The target was an antitoxin Xre/MbcA/ParS-like toxin-binding domain-containing protein from Marinobacter.

Target sequence: MSGQTRSLEEEQAAARKAVIEAFDGDAELAESWLNQPIKAIGNEKPIDLMNSLERIRILRGLIKKLEQRL

Starting nanobody, numbered sequentially like the target: QVQLQESGGGLVQAGGSLRLSCAASERTDSINIMGWFRQAPGREREFLAQILLTYDSTYYAESVKDRTTISRDNAKNTVYLEMNNLNADDTGIYFCAASRRLGGRLARAVDYWGQGTQVTVSS

Predicted structure:
């Protein structure tokens, strides 16, 4: 049983769920956002941050800014 | 209160382009999504494009995405709509819209509408 490979896959799924929730459950908007370069991260696409657990932490930070409420 | 004022409408030749502006009257920290709709004669109001002011993330209606750009001026509370290769079906009233929601589809939660600007495409 591989803990690292399963853990990365689990974190990727959790991040996708979080993006979808940040867009009010709209998976199409979430996918569109994931595929657009963002200047704040050097014009990388958010989806490209899903290649490691450490970069997923960066992605979770971006998602939190989308969810910020006053 | 937020007031939205559109400009840039008018008569345009078929095959031409439009560039519309929408100025918001308040600081953008209370508005998180801005976008554009249009209403052709005899048809329902149609979503065209939105920009999420967090990260300037955009989303377009499939029918117009190949010839439409939404953008904003970071120094002003202004968003723009550019649409190329116009035809008669693009004739209608174009409305700016805004939402205080942090994310999601503008069409589901418009808080503020502009008065609209007429665009007429002639052949």
């Amino acid at each position: 049983m591989s803990g690292q490979t399963r853990s990365l896959e689990e974190e990727q799924a959790a991040a996708r769920k979080a993006v979808i929730e940040a867009f009010d459950g709209d998976a199409e908007l979430a996918e569109s956002w994931l595929n657009q370069p963002i200047k704040a991260i050097g014009n990388e696409k958010p989806i490209d941050l899903m290649n490691s657990l450490e970069r997923i932490r960066i992605l979770r930070g971006l998602i939190k800014k989308l969810e910020q409420r006053l | 209160q937020v007031q939205l004022q559109e400009s840039g409408g008018g008569l345009v030749q078929a095959g031409g382009s439009l560039r519309l502006s929408c100025a918001a009257s308040e600081r953008t920290d209370s508005i998180n999504i801005m976008g554009w709709f249009r209403q052709a004669p005899g048809r329902e109001r149609e979503f065209l494009a939105q920009i999420l002011l967090t990260y300037d993330s955009t989303y377009y209606a499939e029918s117009v995405k190949d010839r439409t750009t939404i953008s904003r001026d970071n120094a002003k509370n202004t968003v723009y709509l550019e649409m190329n290769n116009l035809n008669a079906d693009d004739t209608g009233i174009y409305f700016c819209a805004a939402s205080r929601r942090l994310g999601g589809r503008l069409a589901r939660a418009v808080d503020y509408w502009g008065q609209g600007t007429q665009v007429t495409v002639s052949s």

All structures and binding outcomes here were computed predictions; nothing was measured at the bench.

The first design combined Thr54→Val, Arg101→His, Gly104→Tyr and Arg105→Lys in the nanobody, and the takeaway was that predicted binding deteriorated. In CDR3, Lys105 preserved the salt bridges to target Asp26 and Glu28, but His101 lost the one to target Asp24, against which Tyr104 now packed. In CDR2, Val54 traded target Leu66 for Arg69. No single substitution could be blamed, and the starting design stayed.

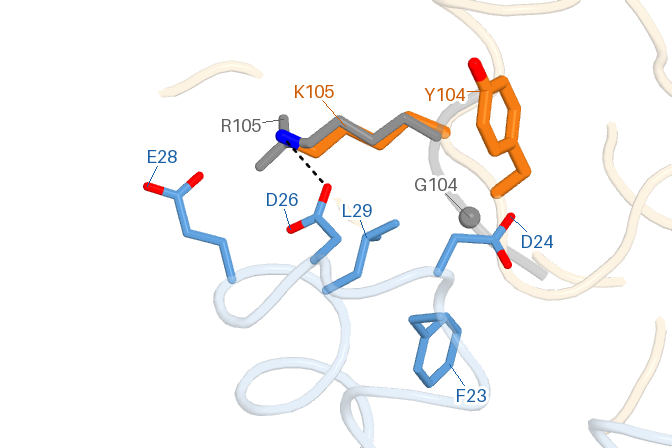
Arg105→Lys and Gly104→Tyr near target Asp24, Asp26 and Glu28, with old side chains gray, new ones orange and target residues blue. These views use one predicted model apiece and draw its polar contacts as dashes; a bond that most other predictions lack is treated as absent in the text.

With Met34→Thr, Arg101→Ser and Leu102→Pro in the binder, predicted affinity held, and the design was not adopted. Position 34 in CDR1 made no steady contact either way. Ser101 gave up the salt bridge to target Asp24, and Pro102 kept only Arg69 of the target's Glu67–Arg69 stretch, while binder Thr58 gained a backbone hydrogen bond to target Ser32. The Asp24 bridge therefore looked dispensable.

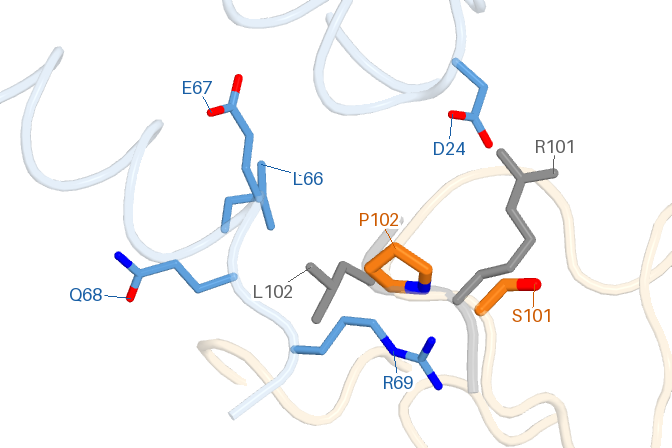
Leu102→Pro and Arg101→Ser near target Asp24, Glu67, Gln68 and Arg69.

For Leu102→Tyr, Gly103→Pro and Arg105→Trp, the computed call was binding far weaker than in the best design so far. Tyr102 packed on target Leu66 and Arg69, and Pro103 on target Phe23 and Asp24. Trp105 hydrogen-bonded to target Asp26 but could not form salt bridges, and binder Arg101 lost its own. Extra packing was apparently a poor exchange for charge pairing.

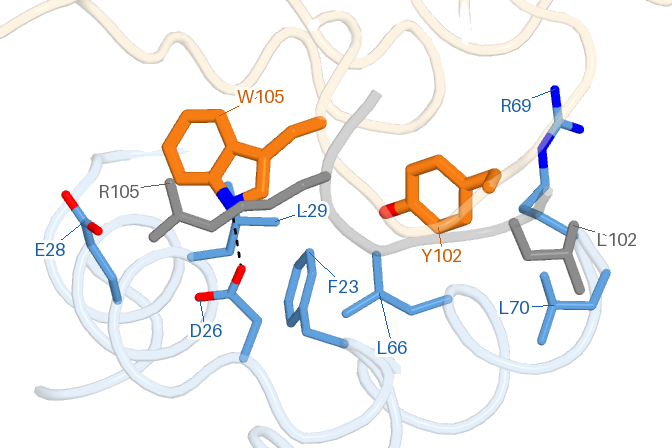
Arg105→Trp and Leu102→Tyr near target Asp26, Glu28, Leu29, Leu66 and Arg69.

Ser57→Lys, Tyr59→Phe, Leu102→Arg and Gly104→His gave a large predicted loss of affinity. The binder could not be placed reliably, leaving no new contacts to read. The substitutions removed the hydroxyls that had bonded Ser57 to target Trp33 and Tyr59 to target Glu28, and put a positive charge near target Arg69; any of these might have hurt.

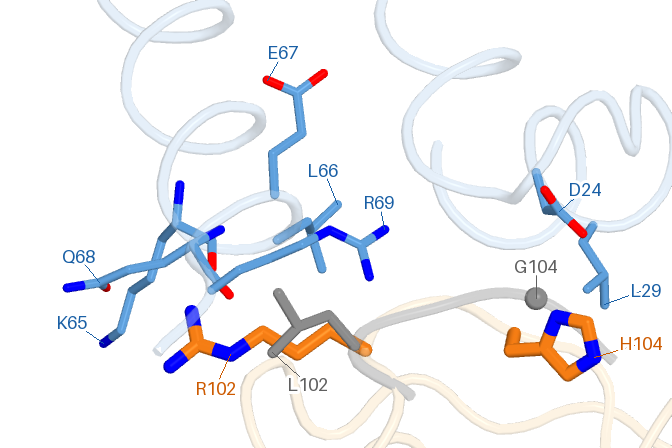
Leu102→Arg and Gly104→His laid onto the earlier design's pose, near target Leu29, Glu67, Gln68 and Arg69.

When Leu52→His, Tyr55→Phe and Asp56→Thr were applied to CDR2, the modelled association weakened sharply, again without a dependable pose. Leu52 had rested on target Phe23, and Asp56 had only grazed target Gln36. Tyr55 had sat among target Trp33, Ile38, Ala40, Leu62, Lys65 and Leu66, hydrogen-bonding to the Leu62 backbone. Phenylalanine would lose that bond, and histidine might suit target Phe23 less well than leucine, but these effects could not be separated.

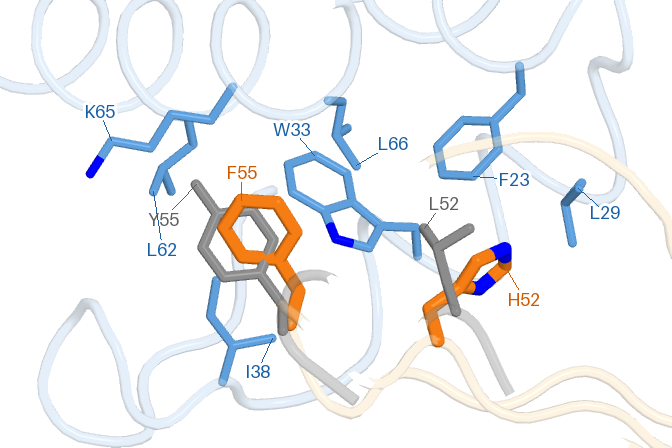
Tyr55→Phe and Leu52→His near target Phe23, Trp33, Ile38, Leu62 and Leu66.

For the Arg101→Tyr and Arg105→Glu variant, expected binding was far weaker than for the best design so far, and its placement was uncertain. Both arginines had paired with the target's acidic patch of Asp24, Asp26 and Glu28. A glutamate facing those carboxylates would plausibly be repelled.

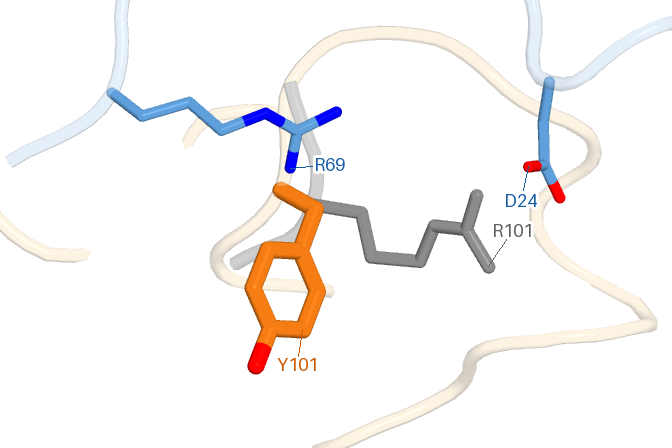
Arg101→Tyr laid onto the earlier design's pose, near target Asp24 and Arg69.

With Asn32→Arg, Leu102→Ser and Gly103→Ser, the takeaway was that predicted binding improved. Asn32 in CDR1 had made no steady contact, whereas Arg32 reached the backbone of target Lys65 and Gln68 and packed on Leu70. Ser102 retained only target Glu67, but Ser103 hydrogen-bonded to the backbone of target Ala22 and packed on Phe23. Polar groups finding exposed backbone near the helix ends may have supplied the gain. This became the best design so far.

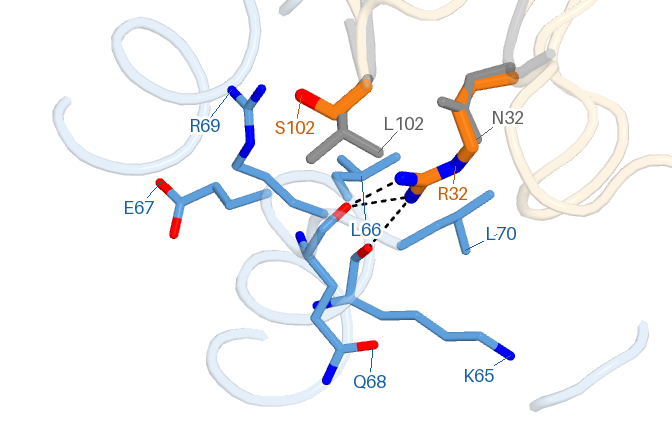
Leu102→Ser and Asn32→Arg near target Lys65, Glu67, Gln68 and Leu70.

Once Thr54→Val, Tyr55→Arg, Ser103→Val and Gly104→Asp were put into that binder, predicted affinity fell steeply and no reliable pose emerged. Arginine brought a charge to the largely hydrophobic site of Tyr55, next to target Lys65. Val103 lacked the hydroxyl that had bonded to target Ala22, and Asp104 introduced an acid near target Asp24. Each was a plausible liability.

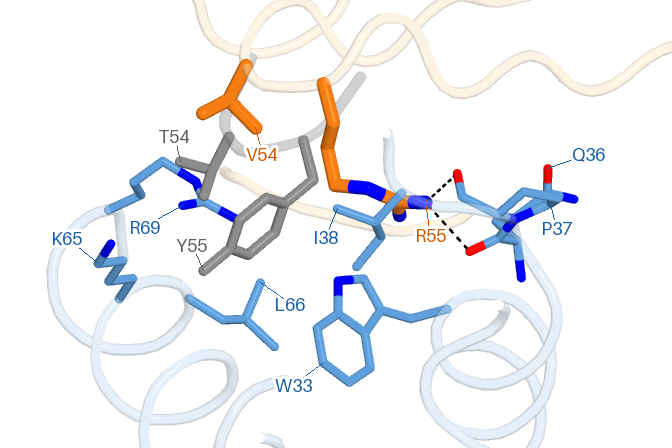
Tyr55→Arg and Thr54→Val near target Trp33, Ile38, Lys65 and Leu66.

The computed call for Asp29→Trp and Asp56→Leu was weaker binding than in the best design so far. Trp29 in CDR1 only brushed target Leu70, which the aspartate had not steadily touched, and Leu56 stayed at the fringe of target Gln36. The contacts did not explain the loss.

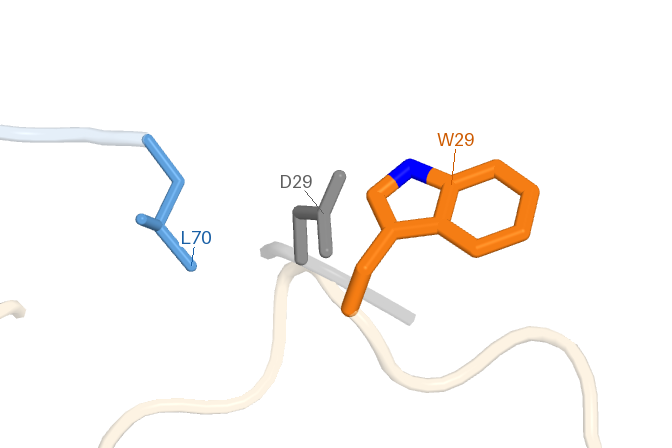
Asp29→Trp near target Leu70.

The predicted outcome of Asp29→Asn, Tyr59→Arg and Arg101→Ser was a large loss of affinity, with no trustworthy pose. Binder Asp29 had made no steady contact, and Ser101 had been tolerated earlier, so suspicion fell on Tyr59. Its ring had packed on target Glu28 and Leu29 while its hydroxyl bonded to Glu28, an arrangement a flexible arginine might not reproduce despite its complementary charge.

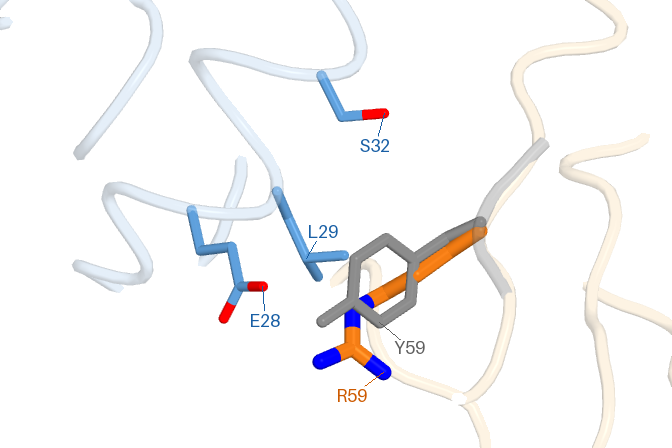
Tyr59→Arg laid onto the earlier design's pose, near target Glu28, Leu29 and Ser32.

When Ser57→Thr and Ala109→Arg were applied, the modelled association strengthened. Ser57 had hydrogen-bonded to target Trp33, whereas Thr57 packed against it, perhaps helped by the added methyl group. Position 109 in CDR3 had no steady contact before or after, though an indirect effect remained possible. Both substitutions were carried forward in the new best design so far.

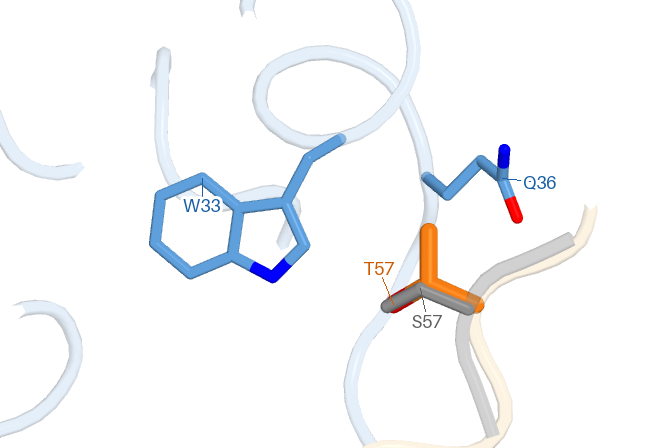
Ser57→Thr near target Trp33 and Gln36.

For Arg32→Leu, Tyr55→Phe, Asp56→Glu and Thr57→Ile, expected binding was far below that of the best design so far. Position 32, by now only grazing the target, remained peripheral, as did position 56. Ile57 still packed on target Trp33, but Phe55 lost that residue and the hydrogen bond to target Leu62 while picking up Ala40. Binder Thr54 also came off target Lys65. The larger isoleucine may have disturbed the seating of CDR2.

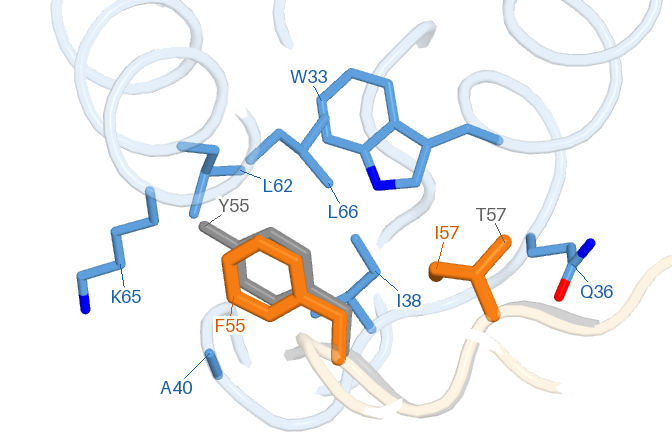
Tyr55→Phe and Thr57→Ile near target Trp33, Ile38, Ala40 and Leu62.

The takeaway for Tyr55→Phe, Gly104→Ala and Val110→Ala was that predicted binding held steady, so they were not kept. This time Phe55 retained all the tyrosine's packing partners, losing only the hydrogen bond. Ala104 just touched target Leu29, and position 110 stayed clear. Binder Thr57, Arg100 and Ser102 gained packing on target Gln36, Leu70 and Leu66, respectively, perhaps offsetting the loss of binder Leu52 from target Phe23 and of the Ser103 bond to target Ala22.

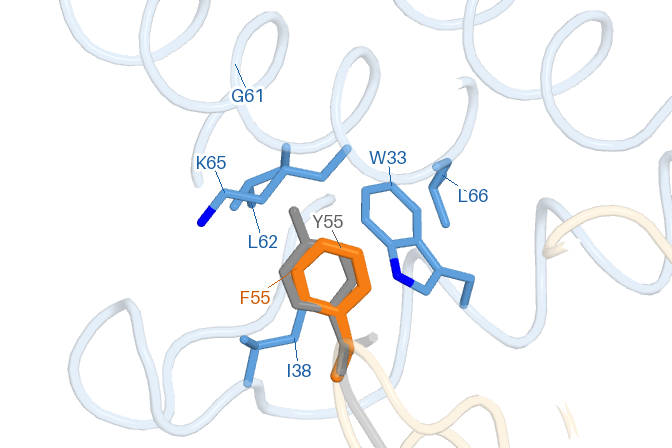
Tyr55→Phe near target Trp33, Ile38, Leu62, Lys65 and Leu66.

With Gly104→Leu and Arg105→Asn in the binder, predicted affinity dropped sharply. Where glycine had hardly touched, Leu104 packed on target Ala22, Phe23 and Leu66. Asn105 replaced the salt bridges with hydrogen bonds to target Asp26 and the Phe23 backbone. The pose shifted, binder Leu52 moved from target Phe23 to Leu66, and Thr58 lost a hydrogen bond to target Gln36. Added bulk, lost charge or both could have unseated the binder.

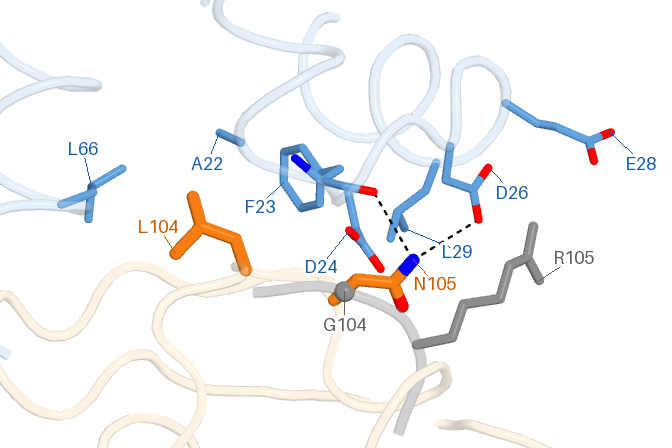
Arg105→Asn and Gly104→Leu near target Ala22, Phe23, Asp26, Glu28 and Leu66.

For Thr57→Ser, Ser103→Asn, Gly104→Ala and Arg105→Tyr, the computed call was much weaker binding than in the best design so far. Ser57 recovered its hydrogen bond to target Trp33, but Asn103 lost the bond to target Ala22 and Ala104 made no steady contact. Tyr105 kept only the packing on target Leu29. Binder Arg108 took up a salt bridge to target Asp26, apparently too little to compensate.

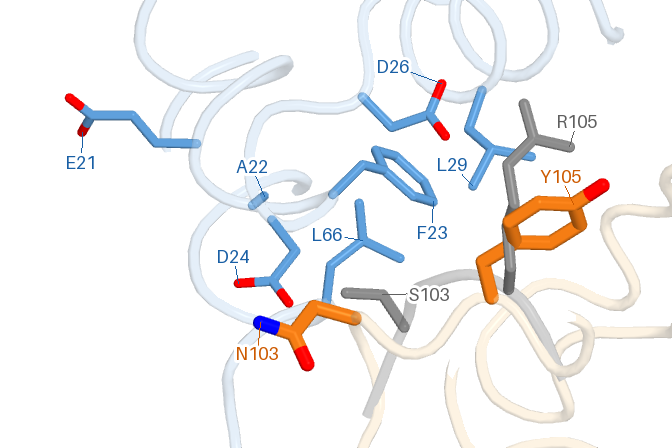
Ser103→Asn and Arg105→Tyr near target Ala22, Phe23, Asp26 and Leu29.

Ile33→Val, Tyr55→Phe, Ser99→Asp and Gly104→Ala produced a predicted gain of affinity and became the best design so far. Phe55 kept the ring's packing without the hydrogen bond, and Ala104 grazed target Leu29. Binder Thr57, Ser102 and Ser103 gained packing on target Gln36, Leu66 and Asp24, respectively, although Thr54, Ser103 and Arg105 lost their respective contacts with target Lys65, Ala22 and Leu29. Phe55 and Ala104 had earlier been neutral alongside Val110→Ala, so Val33 or Asp99 may have helped by shaping the loops. Neither touched the target steadily, and the contacts left the gain unexplained.

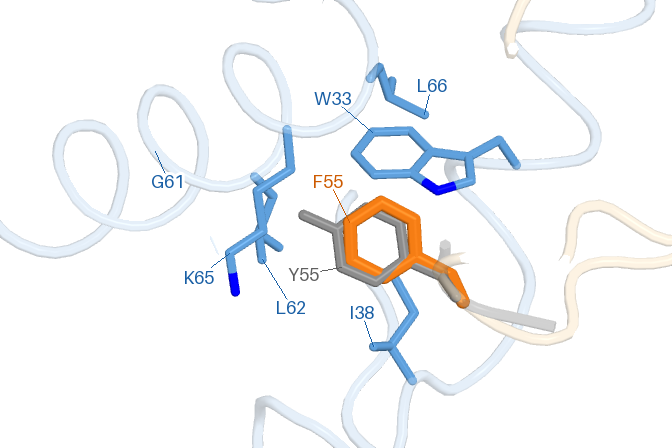
Tyr55→Phe beside target Trp33, Ile38, Gly61, Leu62 and Leu66.

When Phe55→Tyr, Asp56→Asn and Ser102→Leu were applied, the modelled association weakened. Tyr55 restored the hydrogen bond to target Leu62, and position 56 still only skimmed target Gln36. Leu102 packed on target Ala22, Phe23 and Leu66 but lost the serine's hydrogen bond to the Leu66 backbone. That loss may have mattered, although binder Arg32 now bonded there and Thr54 gained packing on the same residue.

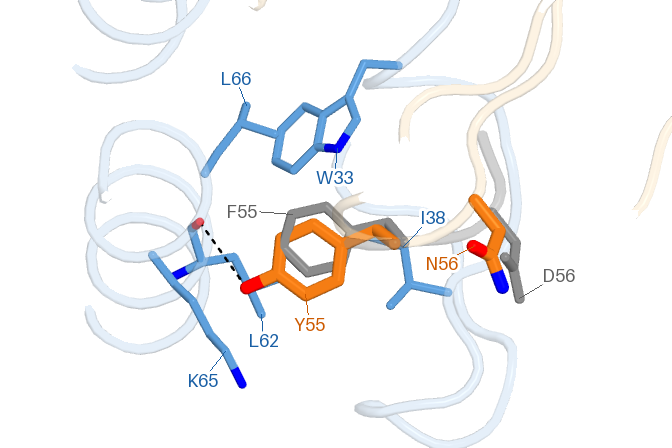
Phe55→Tyr and Asp56→Asn near target Trp33, Ile38, Leu62 and Leu66.

For Arg32→Asn, Phe55→Asp and Ser102→Tyr, expected binding was weaker than for the best design so far. Asn32 hydrogen-bonded to target Arg69, and Tyr102 bonded to the backbone of target Ala22 instead of Leu66. Asp55 bonded to target Trp33 and still touched Ile38, but abandoned Leu62, Lys65 and Leu66. Vacating that hydrophobic site probably outweighed the packing gained by binder Thr57, Tyr59 and Arg105.

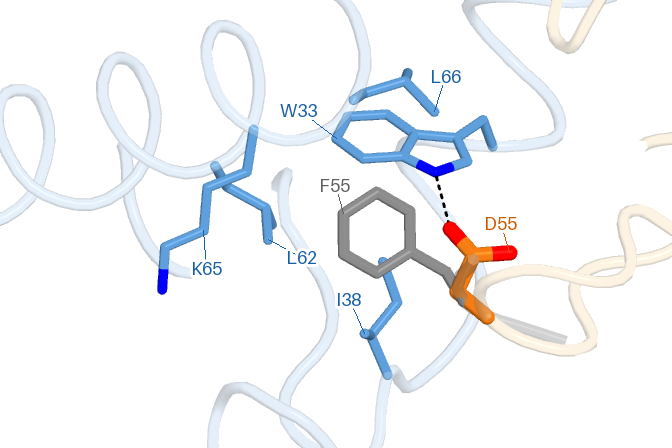
Phe55→Asp near target Trp33, Ile38, Leu62, Lys65 and Leu66.

The overall best design carried Asn32→Arg, Ile33→Val, Tyr55→Phe, Ser57→Thr, Ser99→Asp, Leu102→Ser, Gly103→Ser, Gly104→Ala and Ala109→Arg. It was predicted to bind far better than the start, with a confidently modelled interface.

Final sequence: QVQLQESGGGLVQAGGSLRLSCAASERTDSIRVMGWFRQAPGREREFLAQILLTFDTTYYAESVKDRTTISRDNAKNTVYLEMNNLNADDTGIYFCAADRRSSARLARRVDYWGQGTQVTVSS

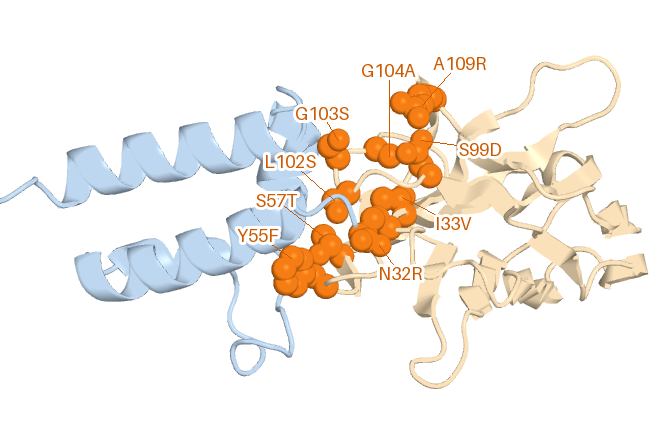
The whole final complex, with the target pale blue, the binder pale orange and side chains that differ from the start as orange spheres.

In CDR2, the predictions favored an aromatic ring at binder position 55, set among target Trp33, Ile38, Leu62, Lys65 and Leu66, with the hydroxyl optional. Beside it they favored Thr57 packing on target Trp33 and Gln36, Thr58 hydrogen-bonding to target Ser32 and Gln36, and Tyr59 lying on target Glu28 and Leu29. In CDR3 they favored small polar residues, with Ser102 bonding to the backbone of target Leu66 and Ser103 to target Asp24, then glycine or alanine at 104, and Arg105 bridging target Asp26 and Glu28.

Designs with a charge at binder position 55, bulk at 104, or a replacement for Tyr59 or Arg105 all had weaker predicted binding, as did those with larger hydrophobic residues at the fringe. Since substitutions always came in groups, these preferences remained inferences, but together they favored a well-seated aromatic anchor, a compact CDR3 tip and a positive charge against the target's acidic patch.